The target is the resolvase/invertase-type recombinase catalytic domain-containing protein from Bosea.

Target sequence: MTVYQVKAFTRTSKENKRAASAAEALRLFREMQTGSGVTSCAVFQKGVLVSQSELERAANREQNLRA

Starting nanobody, numbered sequentially: EVQLLESGGGEVQPGGSLRLSCAASGFTISDYAMSWYRQAPGKQREWVSTIKTNGRIYYAESVKGRFTISRDNAKNTLYLQMSSLRAEDTAVYYCAAADDGYITEGFGSEEAFKYWGQGTLVTVKP

Structure prediction before any mutation:
């Protein structure tokens, strides 16, 4: 299914969380990037970096399908 | 097709200067956080400098005051002007691009960078 990984990086560590949808991945991305000491935060799908614009479009498609 | 192509590397004496270029195709560099990294033989790749989409610039402490990052949006090209070069600056230099929102400070994890160049070698003679 649609599984995303959201990774937040500090100078010394990496945190990884999974999301079942693009909308959840966006929410986690926005939350995790504000974490203490985080220098970068990125979203992946099946190990491949997903751009923020691609993720936003995917989240919009998800919302339209539920509507 | 996305490509980053570095050039301008070469051999130089200590105290010398070089200007590196990174020509981008397939995307617009002003829409991305653009960075230089370098890798000395036998060492891990290290961050050098970043220019964010809003023009904010960051440098690694080891190069601050000696290196200047810039971009020419009309030529879609990133530059690194290096001066006061030292033996420890010997490395392969890479340019890289990341979604701007993925880089919170100037330094970012290599995993956050979407596009990478093949590198250009800078050798500072001992």
């Amino acid at each position: 299914m649609t599984v995303y990984q959201v990774k937040a990086f500090t100078r010394t560590s990496k945190e990884n969380k999974r999301a079942a949808s693009a909308a959840e991945a966006l929410r986690l991305f926005r939350e995790m990037q504000t974490g203490s000491g985080v220098t970068s935060c990125a979203v992946f799908q099946k190990g491949v970096l997903v751009s923020q614009s691609e993720l936003e479009r995917a989240a919009n498609r998800e919302q339209n399908l539920r509507a | 097709e996305v490509q980053l192509l570095e050039s301008g590397g070469g051999e130089v004496q200590p105290g010398g200067s070089l200007r590196l270029s990174c020509a981008a195709s397939g995307f617009t560099i002003s829409d991305y956080a653009m960075s230089w990294y370098r890798q000395a033989p036998g060492k891990q790749r290290e961050w050098v400098s970043t220019i964010k989409t809003n023009g904010r610039i960051y440098y690694a402490e080891s190069v601050k005051g000696r290196f200047t990052i810039s971009r020419d949006n009309a030529k879609n090209t990133l530059y690194l002007q290096m001066s006061s070069l030292r033996a420890e600056d010997t490395a392969v230099y890479y340019c890289a691009a990341a979604d701007d929102g993925y880089i919170t400070e100037g330094f970012g994890s290599e995993e956050a960078f979407k596009y990478w160049g093949q590198g250009t070698l800078v050798t500072v003679k001992p």

All structures and binding outcomes here are predictions, with no experimental measurements behind them.

## Mutant 1: T104W

What does T104W, in the nanobody's CDR3 loop, do to binding?

Predicted binding is greatly reduced against the template, meaning the best design so far. Thr104 rests against the target's Thr39, and their backbones share a hydrogen bond. The mutant cannot be placed reliably on the target, perhaps because tryptophan is too bulky where the chains run so close.

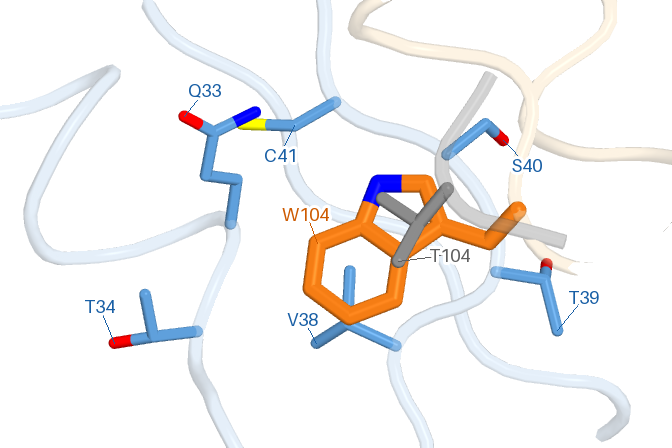
T104W overlaid on the template's pose, with the old side chain gray, the new one orange, and target residues including Val38, Thr39 and Ser40 blue. Dashes in these pictures mark polar contacts in a single prediction; the text goes by what most predictions agree on, which may be fewer bonds.

## Mutant 2: Y102W and I103T

How do Y102W and I103T fare together?

They are predicted to be severely damaging. Tyr102 packs against the target's Phe29, Cys41, Ala42, Leu49 and Gln52, while Ile103 only grazes Thr39 and Ser40. No dependable complex emerges. Tryptophan may overfill the tyrosine's site, but either mutation could be responsible.

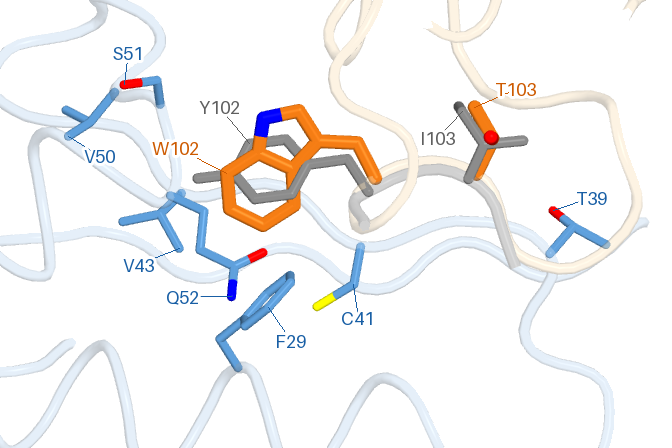
Y102W and I103T with target residues Phe29, Thr39, Cys41 and Gln52.

## Mutant 3: D99L

What happens when D99L replaces an acid with a hydrophobic side chain?

Predicted binding is sharply reduced. Asp99 lies against the target's Ser51 and hydrogen-bonds to the backbone of Gln52. Leucine's side chain cannot form that bond, which may explain why the mutant has no reliable placement.

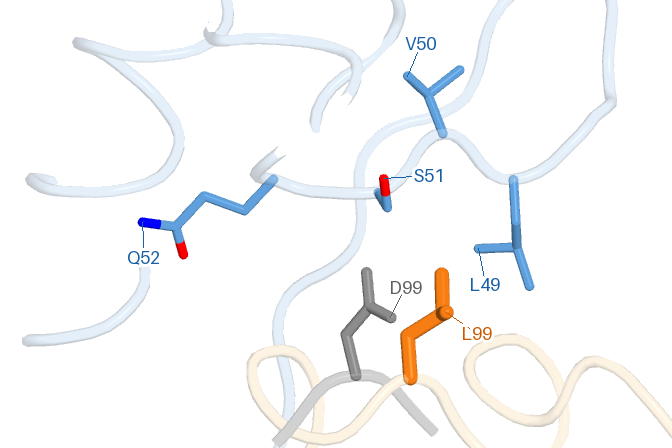
D99L beside target residues Leu49 to Gln52.

## Mutant 4: G108D and S109E

What follows from adding negative charge through G108D and S109E?

The pair reduces predicted binding. Gly108 skims the target's Thr39 and Ser40, while Ser109 touches Phe9 and makes a backbone hydrogen bond to Ser40. The new contacts are uncertain, and charge, bulk or the loss of glycine could each contribute.

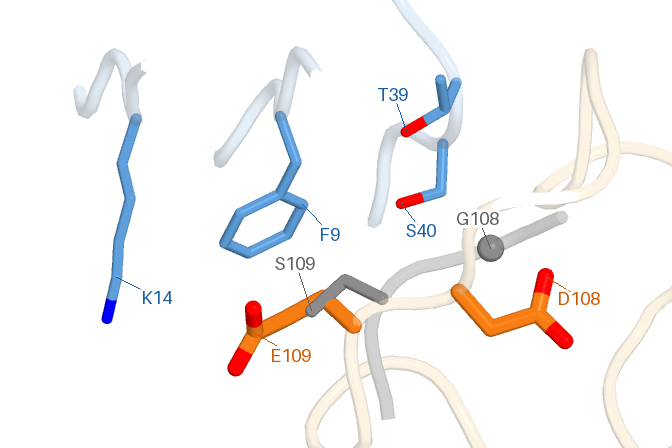
G108D and S109E with the target's Phe9, Lys14, Thr39 and Ser40.

## Mutant 5: Y102F

Does removing a hydroxyl with Y102F matter?

The mutation is predicted to be tolerated, without gain, so the template keeps tyrosine. Phe102 retains packing with the target's Phe29, Cys41 and Ala42 and the backbone bond to Cys41. It picks up Ser51 but loses Leu49, Gln52 and the hydrogen bond to Val50. The ring therefore seems more important than its hydroxyl.

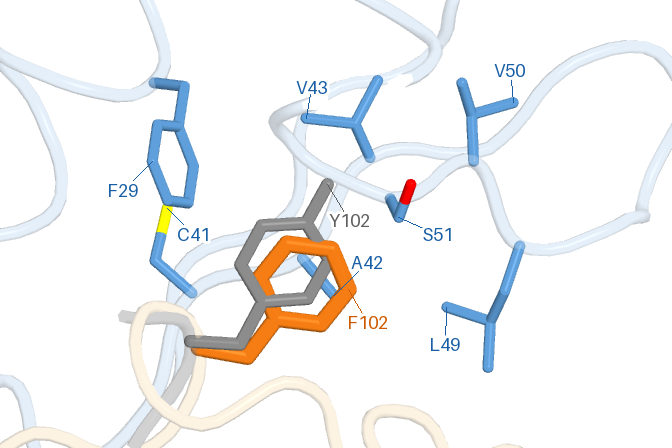
Y102F among target residues Phe29, Cys41, Ala42 and Val50.

## Mutant 6: G101K

How does the loop respond to G101K?

This mutation is predicted to be highly damaging. The backbone of Gly101 hydrogen-bonds to the target's Gln33, whereas the lysine mutant has no trustworthy binding geometry. A long, charged side chain may be hard to accommodate here.

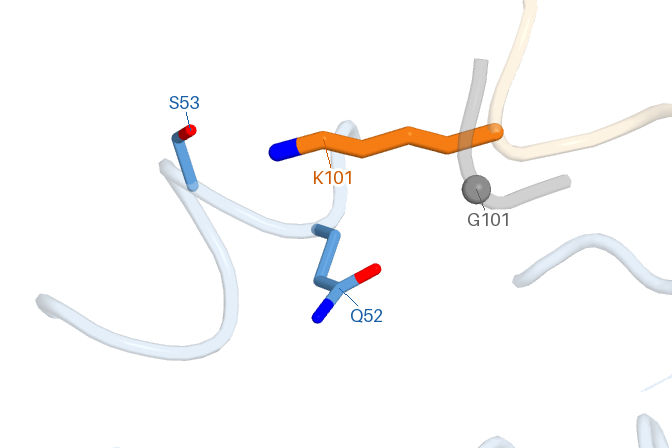
G101K near the target's Gln52 and Ser53.

## Mutant 7: I103L and E111L

What is the effect of combining I103L with E111L?

Predicted binding is reduced. Ile103 hardly meets the target, but Glu111 forms salt bridges with its Lys7 and Lys14 and leans on Phe9. The mutant's placement is uncertain. Lost charge pairing is a plausible cause, although E111L is not tested alone.

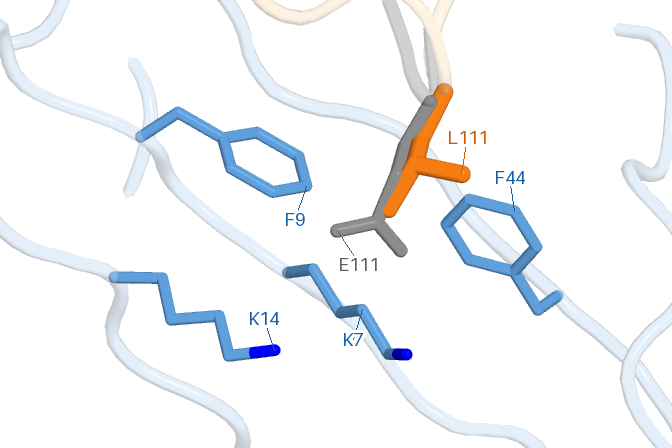
E111L with target residues Lys7, Phe9, Lys14 and Phe44.

## Mutant 8: D99N

How does the amide of D99N compare with the acid?

It is predicted to be damaging, though less so than leucine. Asparagine resembles aspartate in size, yet no reliable model shows it keeping the contacts with the target's Ser51 and Gln52. A carboxylate may be the better acceptor for the hydrogen bond from Gln52's backbone.

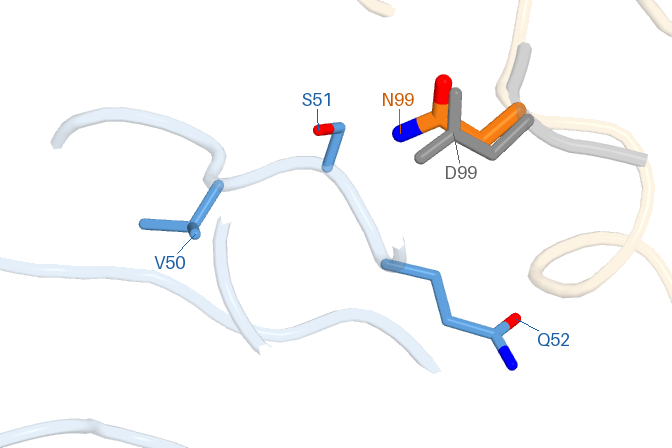
D99N beside the target's Val50, Ser51 and Gln52.

## Mutant 9: F107T

What comes of trading a ring for a small polar group in F107T?

Predicted binding is essentially unchanged, and Phe107 stays. Its ring lies against the target's Arg11 and Thr39. Threonine gives up Arg11 but still touches Thr39 and adds a backbone hydrogen bond to it, which may compensate.

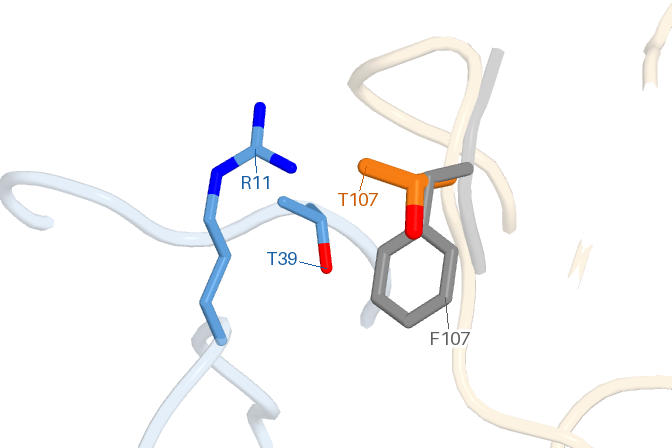
F107T with target residues Arg11 and Thr39.

## Mutant 10: G108R

Where does G108R rank against the template?

Far below it: predicted binding is greatly reduced. Gly108 only brushes the target's Thr39 and Ser40, but with arginine no convincing complex forms. Even a lightly contacting position may lack room for a long side chain.

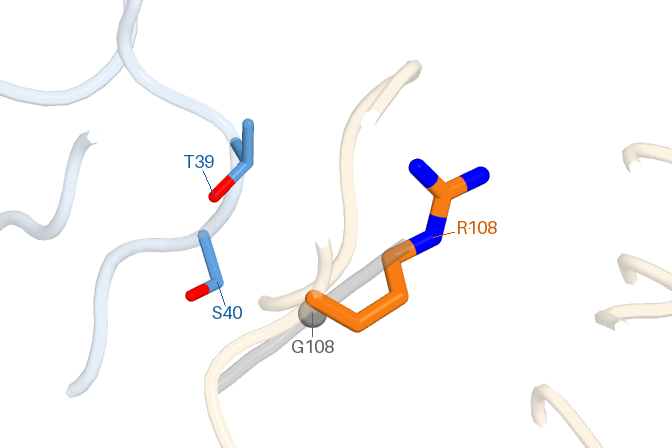
G108R next to the target's Thr39 and Ser40.

## Mutant 11: S109H

What does an imidazole ring do in S109H?

It improves predicted binding, and this mutant becomes the template. Like serine, His109 packs against the target's Phe9 and bonds through its backbone to Ser40. The unchanged contacts do not explain the gain, though histidine may cover the aromatic ring of Phe9 more fully.

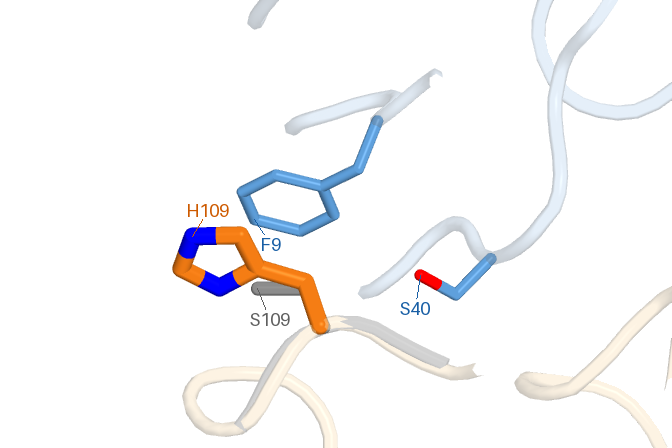
S109H with target residues Phe9 and Ser40.

## Mutant 12: A112G

How much difference does removing a methyl group with A112G make?

The mutation is predicted to be severely damaging. Ala112 makes only glancing contact with the target's Ser40, Ala42 and Leu49, yet the mutant cannot be positioned reliably. Glycine's extra flexibility may unsettle the loop's binding shape.

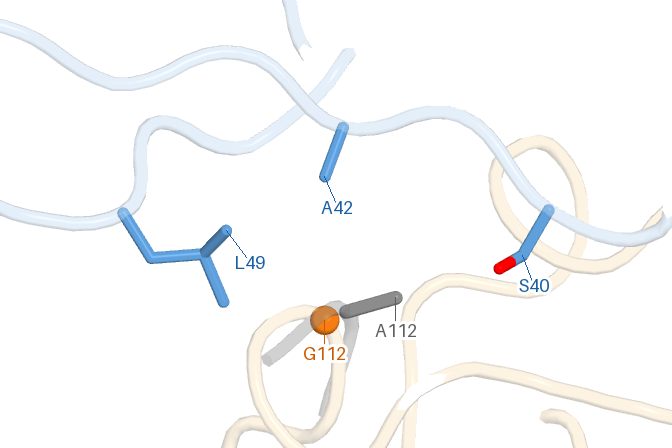
A112G near the target's Ser40, Ala42 and Leu49.

## Mutant 13: H109D and E111I

What results from pairing H109D with E111I?

Predicted binding is strongly reduced. Both original residues pack against the target's Phe9, and Glu111 also pairs with Lys7 and Lys14. The mutant's contacts are unresolved. Isoleucine cannot form salt bridges, and an acid at 109 apparently offers no rescue, though the two effects cannot be separated.

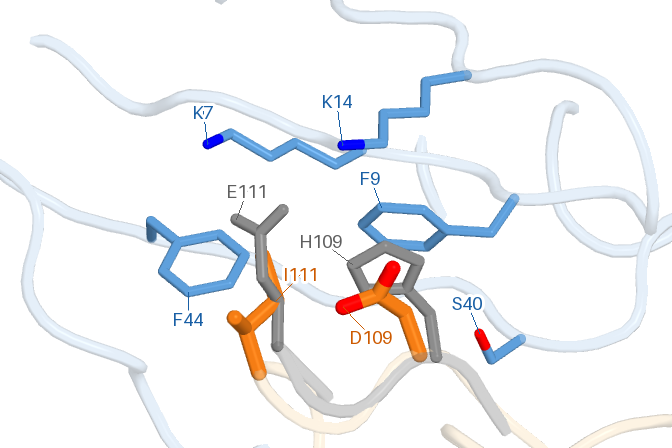
H109D and E111I with target residues Lys7, Phe9, Lys14 and Ser40.

## Mutant 14: K114R

Does exchanging basic residues through K114R change anything?

The exchange is predicted to be advantageous and joins S109H in the template. Arg114 preserves lysine's packing against the target's Leu49 and adds a salt bridge with Glu54. Its longer reach and broad guanidinium group probably make that pairing possible.

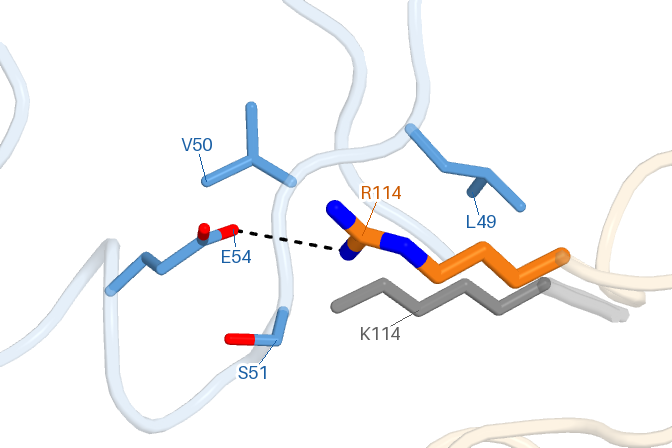
K114R beside the target's Leu49 and Glu54.

## Mutant 15: E105G and G108P

How does the nanobody fare with E105G and G108P?

Predicted binding is improved, and both mutations enter the template. Gly105 keeps the backbone bond to the target's Thr39, while Pro108 lightly touches Thr39 as well as Ser40. The nanobody's Thr104 gains hydrogen bonds to the backbones of target Val38 and Thr39, although it and Phe107 stop packing against Thr39. A flexible glycine and a rigid proline may reseat the loop, but neither can be credited alone.

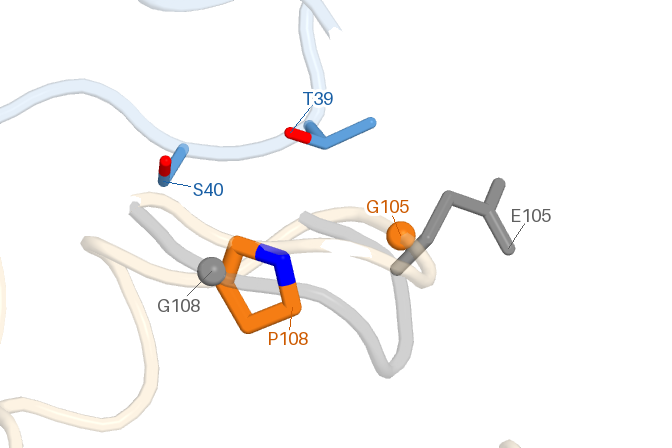
E105G and G108P with target residues Thr39 and Ser40.

## Mutant 16: G105L

What happens when G105L puts a side chain back?

Leucine is predicted to be tolerated, and the template retains glycine. Leu105 keeps the backbone bond to the target's Thr39 and adds packing there, while the nanobody's Thr104 loses its newly gained bonds to Val38 and Thr39. These changes may cancel out.

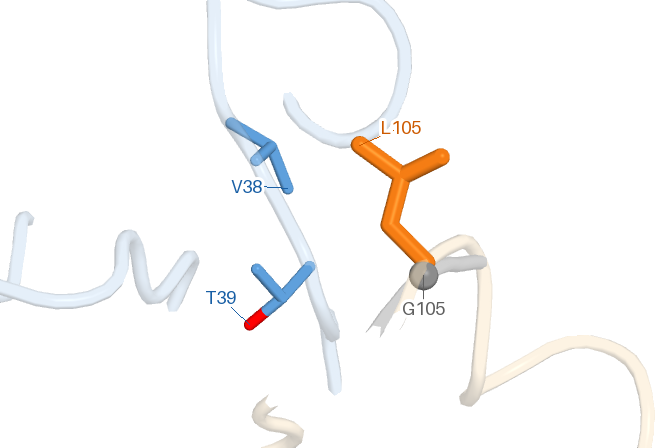
G105L next to the target's Val38 and Thr39.

## Mutant 17: G101A

What does adding a methyl group with G101A do?

Predicted binding is about the same, so the mutation is not kept. The backbone bond to the target's Gln33 survives. The nanobody's Tyr102 shifts its packing from target Gln52 to Ser51, which Asp99 no longer rests against. Taken with G101K, this suggests room for only a small residue.

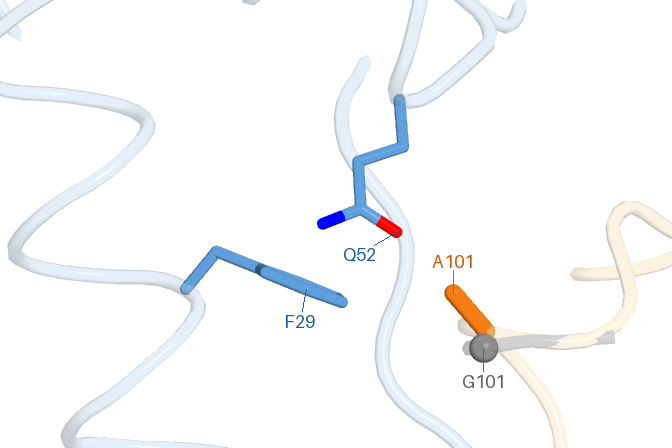
G101A with target residues Phe29 and Gln52.

## What this target wants

The best design carries E105G, G108P, S109H and K114R, and its predicted binding is greatly improved over the start.

Final sequence: EVQLLESGGGEVQPGGSLRLSCAASGFTISDYAMSWYRQAPGKQREWVSTIKTNGRIYYAESVKGRFTISRDNAKNTLYLQMSSLRAEDTAVYYCAAADDGYITGGFPHEEAFRYWGQGTLVTVKP

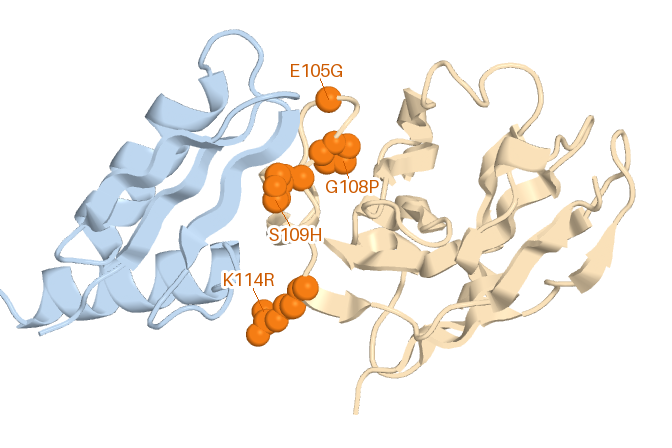
The final complex, with the target pale blue, the nanobody pale orange and side chains that differ from the start as orange spheres.

The predictions favor an interface carried by CDR3, whose backbone hydrogen-bonds to the target's Gln33, Thr39, Ser40 and Cys41. On the nanobody, they favor tyrosine or phenylalanine at 102 against target Phe29, Cys41 and Ala42, threonine at 104 beside Val38 and Thr39, and histidine at 109 against Phe9. The preferred charged residues are aspartate at 99 for the backbone of target Gln52, arginine at 114 for Glu54 and, judging only from paired mutations, glutamate at 111 for Lys7 and Lys14.

Loop shape also appears to matter, with glycine or alanine favored at 101, alanine at 112, and Gly105 together with Pro108. Positions 105 and 107 allow some variety. The predictions argue against leucine or asparagine at 99, lysine at 101, tryptophan at 104, arginine at 108, glycine at 112 and, less certainly, hydrophobic residues at 111.